User: The target is the ParE-like toxin domain-containing protein from Cedecea sp. NFIX57.

Target sequence: MPRTNVVEAVPGLTLASPAPPACLSKANRQVMAFREGAHNYCQLKDRRQKGVLKINVGPFWRLFSRNNGESWVLMTHERYDTERKKKR

Starting nanobody, numbered sequentially along the chain: EVKLVESGGGLVQPGGSLRLSCAASGSISSFDSSGWYRQTPGKQRDLVADIGIDGDAFYGDSVKGRFTISRDNTKNTVYLQMNSLKPEDTAVYYCYGLDDDDPTYWGQGTQVTVSS

Predicted complex (target, then binder):
Amino acid sequence: MPRTNVVEAVPGLTLASPAPPACLSKANRQVMAFREGAHNYCQLKDRRQKGVLKINVGPFWRLFSRNNGESWVLMTHERYDTERKKKR
Amino acid sequence: EVKLVESGGGLVQPGGSLRLSCAASGSISSFDSSGWYRQTPGKQRDLVADIGIDGDAFYGDSVKGRFTISRDNTKNTVYLQMNSLKPEDTAVYYCYGLDDDDPTYWGQGTQVTVSS
Repeated sequence: MPRTNVVEAVPGLTLASPAPPACLSKANRQVMAFREGAHNYCQLKDRRQKGVLKINVGPFWRLFSRNNGESWVLMTHERYDTERKKKR
Repeated sequence: EVKLVESGGGLVQPGGSLRLSCAASGSISSFDSSGWYRQTPGKQRDLVADIGIDGDAFYGDSVKGRFTISRDNTKNTVYLQMNSLKPEDTAVYYCYGLDDDDPTYWGQGTQVTVSS
């Protein structure tokens, strides 16, 4: 039986959980803007881990990357708050 | 601490226009995005429009082409111009602002009712 735990919305963007259509659409646009050189992201400050980036997707969703924007995971704000603290 | 206050809501006929304002008590120049959500009773919250620090705007599909978001950093105000209003736009509209290290700032909401 095939098991599907992650949905890849566009190349390099996966969903940690289902998102409303408007949020997914904005997330896709934000990833594309990042790849075109937009400064739509925040680099998290961590001396032990470089390339940790965040993009806001409205008030309840975040795009998170641990590889300098090579790939992104769309997640809820609550999950993002947990994820960003794992490597302090 | 920044407080957000919405204004400009009200009752309007289909096809009409309204301009919502979201006045901040402090500077919004550091917000990486600001925008509008709306809540219709019995439905999920709906992302209406969002504007980033660089002025890039995003619209939900149901409002694209009819609504325009803009931002005035000198007045610390975000605007939503709503044209060609439809009954399905009836909702409470909430303004929000995002900063990296602070909680999301929310307004208390303004009612928009589109009805004959």

All structures and binding outcomes here are computed rather than measured.

Is D100I in the nanobody predicted to be a favourable change for binding?

Advisor: No, it is predicted to be unfavourable. In the starting design, which remains the reference, D100 in CDR3 rests against target C42. With isoleucine, no reliable binding pose emerges. Target K54 and N56 lie nearby, so this spot may suit a polar, acidic side chain better than a hydrophobic one.

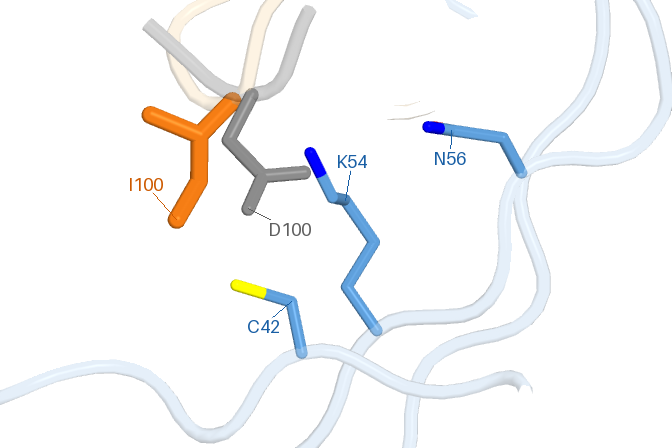
D100I beside target C42, K54 and N56, with the old side chain gray, the new one orange and target residues blue. Here and below, any dashes link polar atoms that lie close in one sampled model; only those that persist from model to model count as bonds in the text.

User: What is the expected affinity change for G52Y?

Advisor: A decrease is expected. G52 in CDR2 has no consistent contact with the target, and the tyrosine mutant cannot be placed with any certainty, so the contacts do not explain the loss.

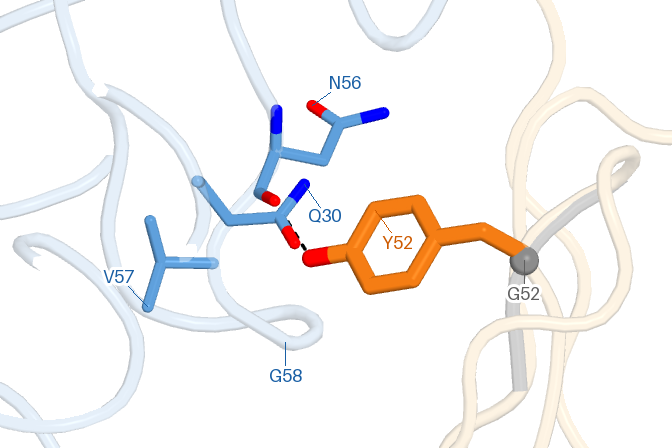
G52Y with target Q30, N56, V57 and G58.

User: Does D32K/D54Y favour predicted binding or disfavour it?

Advisor: It disfavours it. D32 in CDR1 hydrogen bonds to target N56, while D54 in CDR2 has no regular partner. The mutant has no clear pose. A lysine might be repelled by target K54, but either mutation could be responsible.

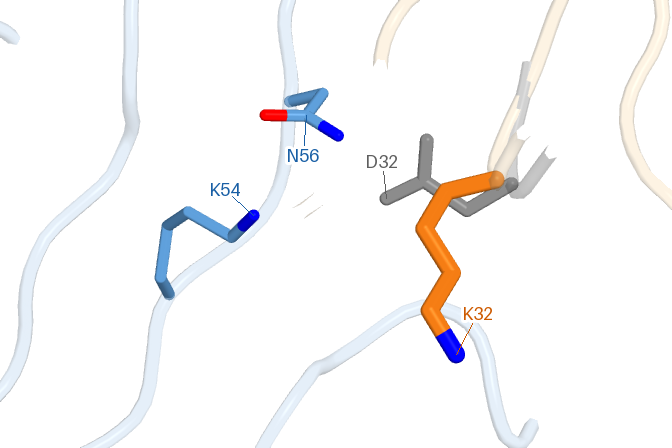
D32K laid onto the reference pose, with target K54 and N56.

User: Is D32G alone a favourable change?

Advisor: No, the prediction is unfavourable. Glycine removes the side chain that bonds to target N56, and the complex becomes uncertain. Losing that bond, or loosening CDR1, could account for this.

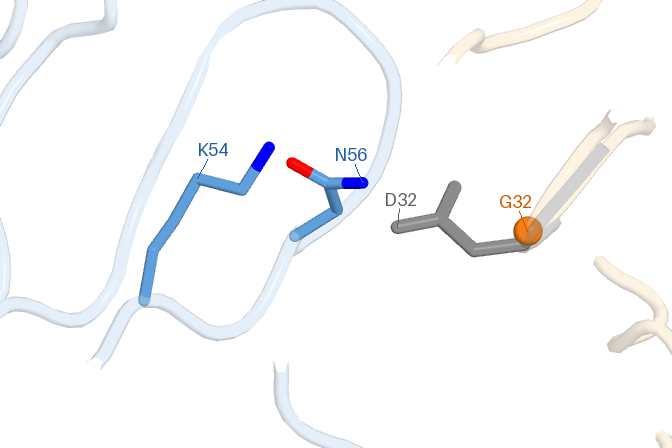
D32G with target K54 and N56.

User: How is affinity expected to change with D56E?

Advisor: It is expected to fall. Binder D56 in CDR2 makes no lasting contact in the reference, and glutamate keeps its charge while adding a methylene. Yet the mutant finds no dependable pose, for reasons the contacts do not reveal.

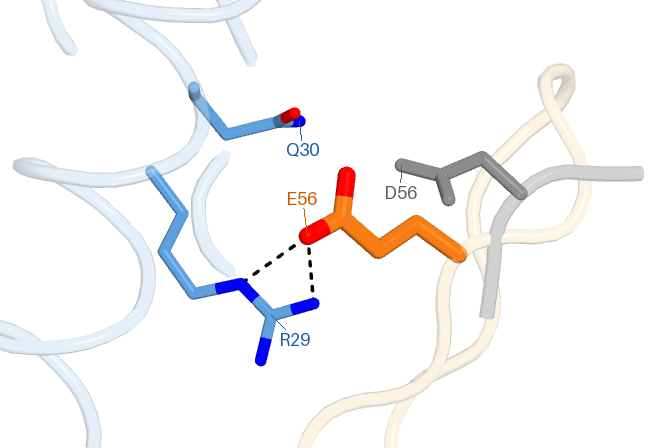
D56E with target R29 and Q30.

User: Does A57K/D102G favour binding or disfavour it?

Advisor: It favours predicted binding, and this mutant becomes the reference. Binder position 57 in CDR2 makes a backbone hydrogen bond to target R29 as either alanine or lysine, and position 102 in CDR3 has no steady contact either way. Elsewhere, binder D100 gains a hydrogen bond to target N56, and binder L98 loses its packing against target P59. The benefit may come indirectly through loop shape, and neither mutation can be credited alone.

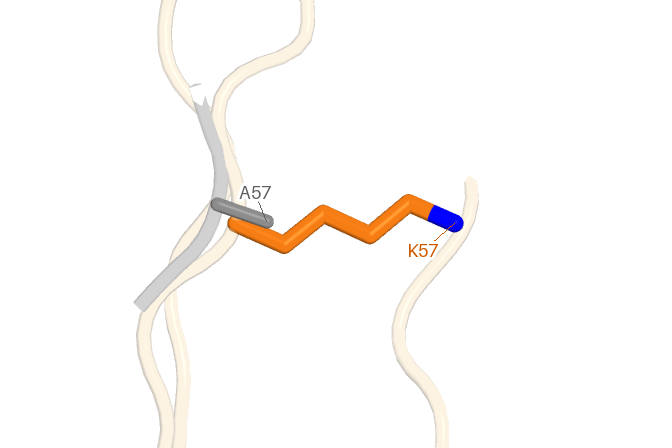
A57K, with no target residue close enough to be drawn.

User: Is D32Y/K57Y a favourable change to this reference?

Advisor: No, it is predicted to be strongly unfavourable. In the reference, binder D32 touches and hydrogen bonds to target N56, and binder K57 has its backbone bond to target R29. With both replaced, no convincing pose appears. This fits a preference for aspartate at 32, although K57Y may contribute.

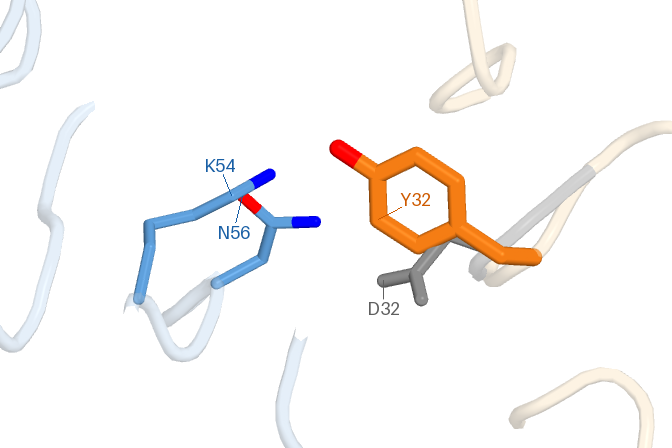
D32Y laid onto the reference pose, with target K54 and N56.

User: What affinity change is expected for G52Y on the A57K/D102G background?

Advisor: A large predicted increase, making this the new reference. Where glycine offered no contact, Y52 lies against target K26 and G58 and hydrogen bonds to the backbone of that G58. Tyrosine suits such a site, with a ring to cover lysine's aliphatic stem and a hydroxyl for exposed backbone.

Binder D54 and D56 now form salt bridges to target K26 in place of binder D50. Binder D32 loses its bond to target N56, and framework R45 leaves target F60. The same mutation hurt the starting design, so its value depends on the background.

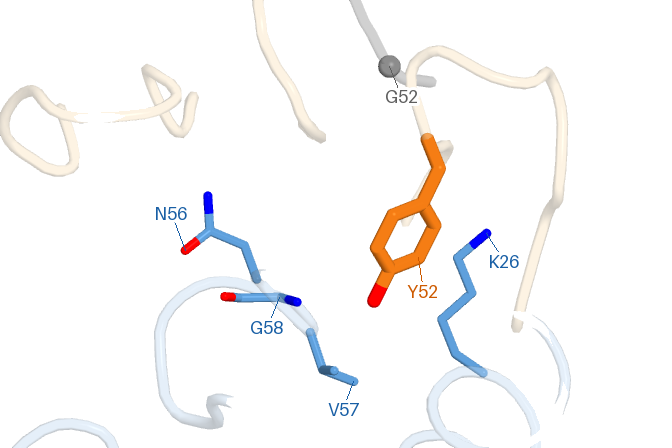
G52Y with target K26, N56, V57 and G58.

User: Does Y52W/D101F favour or disfavour binding?

Advisor: It strongly disfavours predicted binding. It replaces both the tyrosine bonded to target G58 and CDR3's D101, which touches target C42 and forms a salt bridge with target K54. The mutant has no trustworthy pose. Tryptophan lacks the hydroxyl and phenylalanine lacks the charge, and either loss could matter.

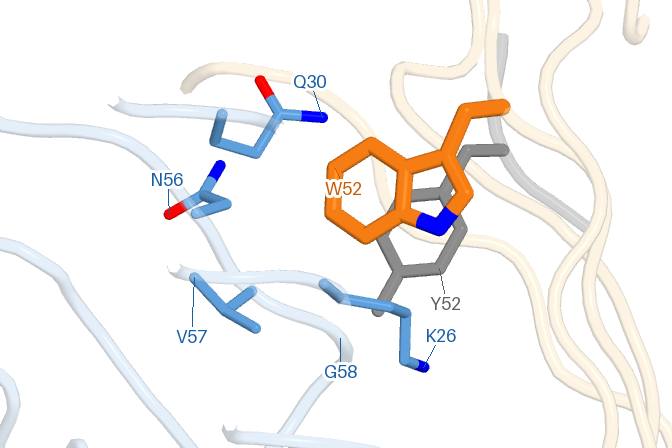
Y52W with target K26, Q30, N56, V57 and G58.

User: Would L98V be a favourable change?

Advisor: No, it is computed to be unfavourable. L98 in CDR3 sits against target N56 and G58, whereas valine meets target N56 and P59. Binder D32 regains its bond to target N56 and binder T104 settles against target P59, but binder Y52 stops packing against target G58. Leucine's longer reach may fit this stretch better.

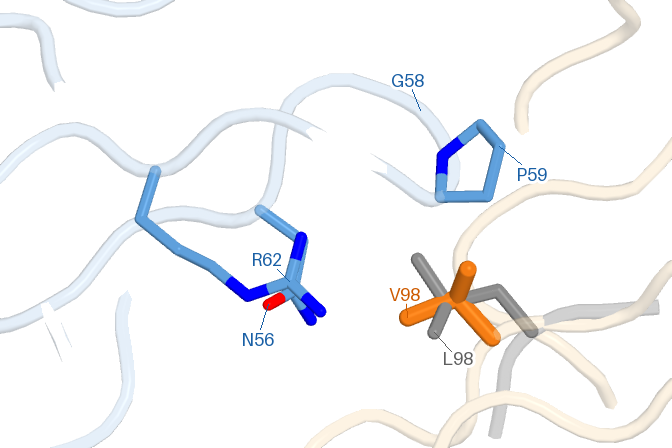
L98V with target N56, G58, P59 and R62.

User: What is the expected affinity change for Y96F/T104V?

Advisor: A large decrease is expected. In CDR3, F96 lies against target P59 as the tyrosine did, and V104 packs against that proline where threonine only grazed it. Binder D32 also recovers its bond to target N56. These contacts do not explain the drop. Both mutations remove a hydroxyl, which may matter for solvation or loop structure.

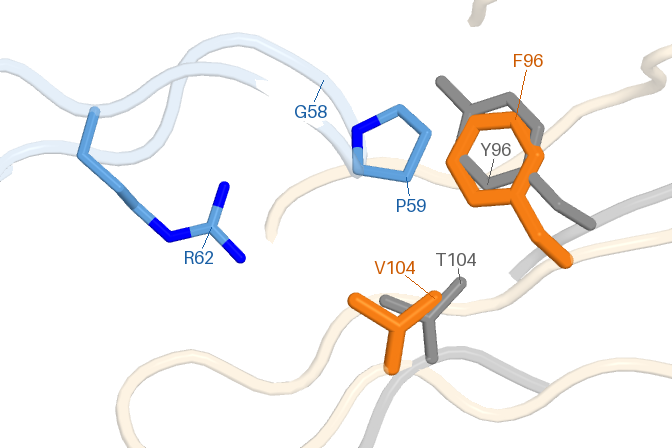
Y96F/T104V with target G58, P59 and R62.

User: Does Y96I favour binding or disfavour it?

Advisor: It is predicted to disfavour it heavily. Binder Y96 rests on target P59, but isoleucine keeps no stable contact and the nanobody adopts a different pose. Aromatic rings stack well on proline, and a shorter, branched side chain probably cannot stand in.

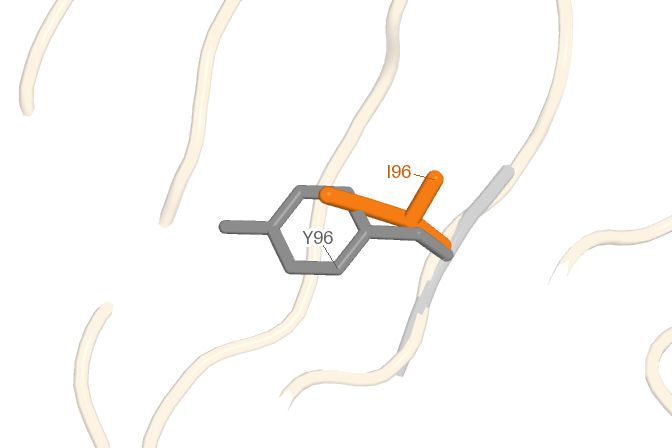
Y96I with the old binder laid onto the new pose and no target residue close enough to be drawn.

User: Is S33D/D101S a favourable change?

Advisor: No, the prediction is much worse. S33 in CDR1 only brushes target G58, while binder D101 meets target C42 and pairs with target K54. The mutant's placement is unresolved. Putting a charge near the target backbone could be costly, as could losing the salt bridge, and their effects cannot be separated here.

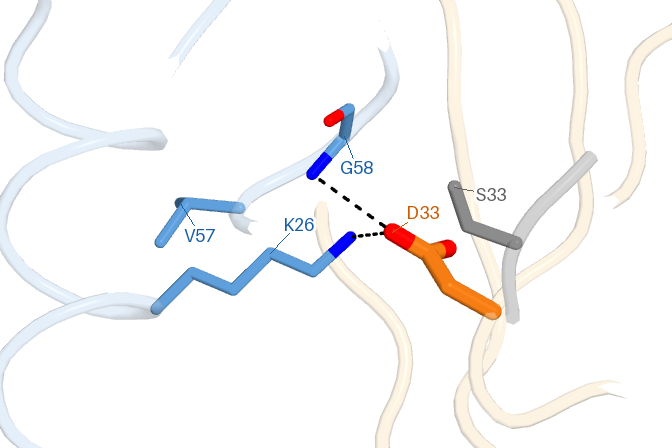
S33D with target K26, V57 and G58.

User: What happens to the expected affinity with Y96R?

Advisor: It is expected to fall sharply. The ring lying on target P59 gives way to a flexible, charged side chain, and no well-defined complex results. Every mutant that replaces binder Y96 fares far worse, suggesting a preference for tyrosine, although phenylalanine appears only alongside another mutation.

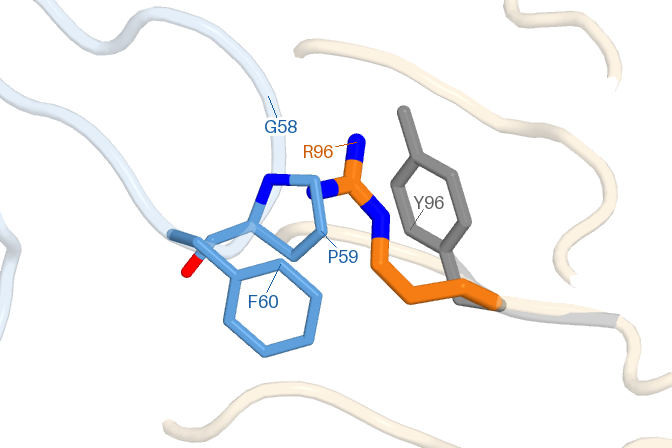
Y96R laid onto the reference pose, with target G58, P59 and F60.

User: Does S33Q favour or disfavour binding?

Advisor: It greatly disfavours modelled binding. Where serine hardly reaches target G58, glutamine hydrogen bonds to the backbone of target N56 and G58 and presses against that asparagine. However, binder Y52 loses its packing and hydrogen bond at target G58 and picks up target Q30. Target K26 also trades binder D54 for D50 as a partner. Glutamine seems to compete with the tyrosine for the same backbone, so its new bonds may displace a more valuable interaction.

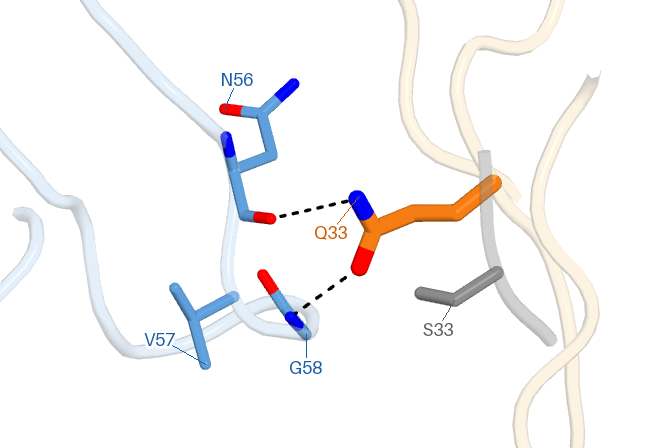
S33Q with target N56, V57 and G58.

User: Is F58Q a favourable change?

Advisor: Yes, it is predicted to be favourable, and it becomes the reference. F58 in CDR2 leans on target A22, S25 and K26, and glutamine keeps the contacts with A22 and K26. Binder D32 regains its bond to target N56. Meanwhile, binder Y52 loses its packing with target G58, and target K26 loses its salt bridge to binder D54 and its packing with binder D56. A polar side chain may suit this charged helix better, but the contacts alone do not settle why.

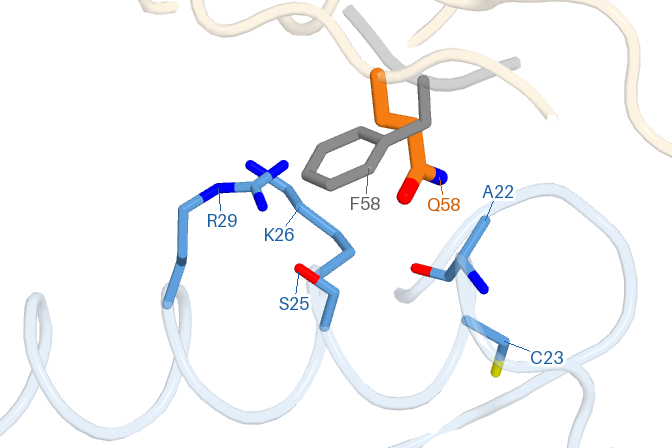
F58Q with target A22, C23, S25, K26 and R29.

User: What is the expected affinity change for D56Y?

Advisor: A large predicted decrease, so the reference stands. Binder D56 forms salt bridges with target K26 and R29, whereas tyrosine lies against target A33, A38 and N40 in a shifted pose. CDR1 gains contacts with target C42, K54 and N56, but binder Y52 loses its hold on target K26 and G58, and binder D100 loses its backbone bond to target K54. The aspartate probably helps anchor CDR2 to the basic helix.

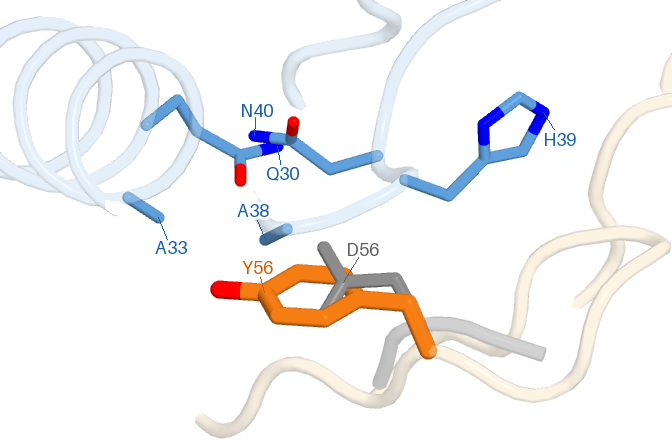
D56Y with the old binder laid onto the new pose, showing target Q30, A33, A38, H39 and N40.

User: Which design is best overall?

Advisor: The G52Y/A57K/F58Q/D102G mutant, which is predicted to bind far better than the start and has a confidently modelled interface.

Its sequence: EVKLVESGGGLVQPGGSLRLSCAASGSISSFDSSGWYRQTPGKQRDLVADIYIDGDKQYGDSVKGRFTISRDNTKNTVYLQMNSLKPEDTAVYYCYGLDDDGPTYWGQGTQVTVSS

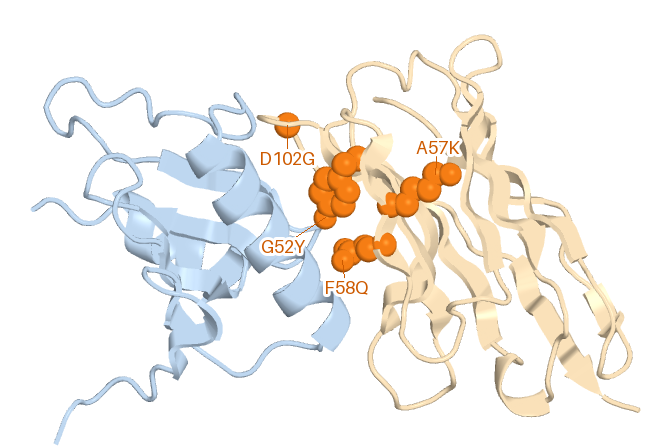
The whole final complex, with the target pale blue, the binder pale orange and side chains that differ from the start as orange spheres.

User: What does this target want from a binder?

Advisor: The predictions favour aromatic cover for target P59 and F60. Framework Y37 and W106 reach both, though neither is varied here, and binder Y96 and T104 join them on the proline. At the basic helix, they favour aspartate at binder 56 for target K26 and R29, glutamine over phenylalanine at binder 58, and tyrosine at binder 52 to link target K26 with the G58 backbone. That tyrosine helps only once A57K/D102G is present. Along the target strand, binder D32 and D100 supply hydrogen bonds to N56, binder L98 adds packing, and D100 pairs with target K54.

The predictions argue against replacing the aspartates at binder 32, 56 and 100, shortening L98, giving up Y96, or crowding Y52 with a longer side chain at 33. An added contact is no guarantee of better predicted binding, especially when it displaces an existing one.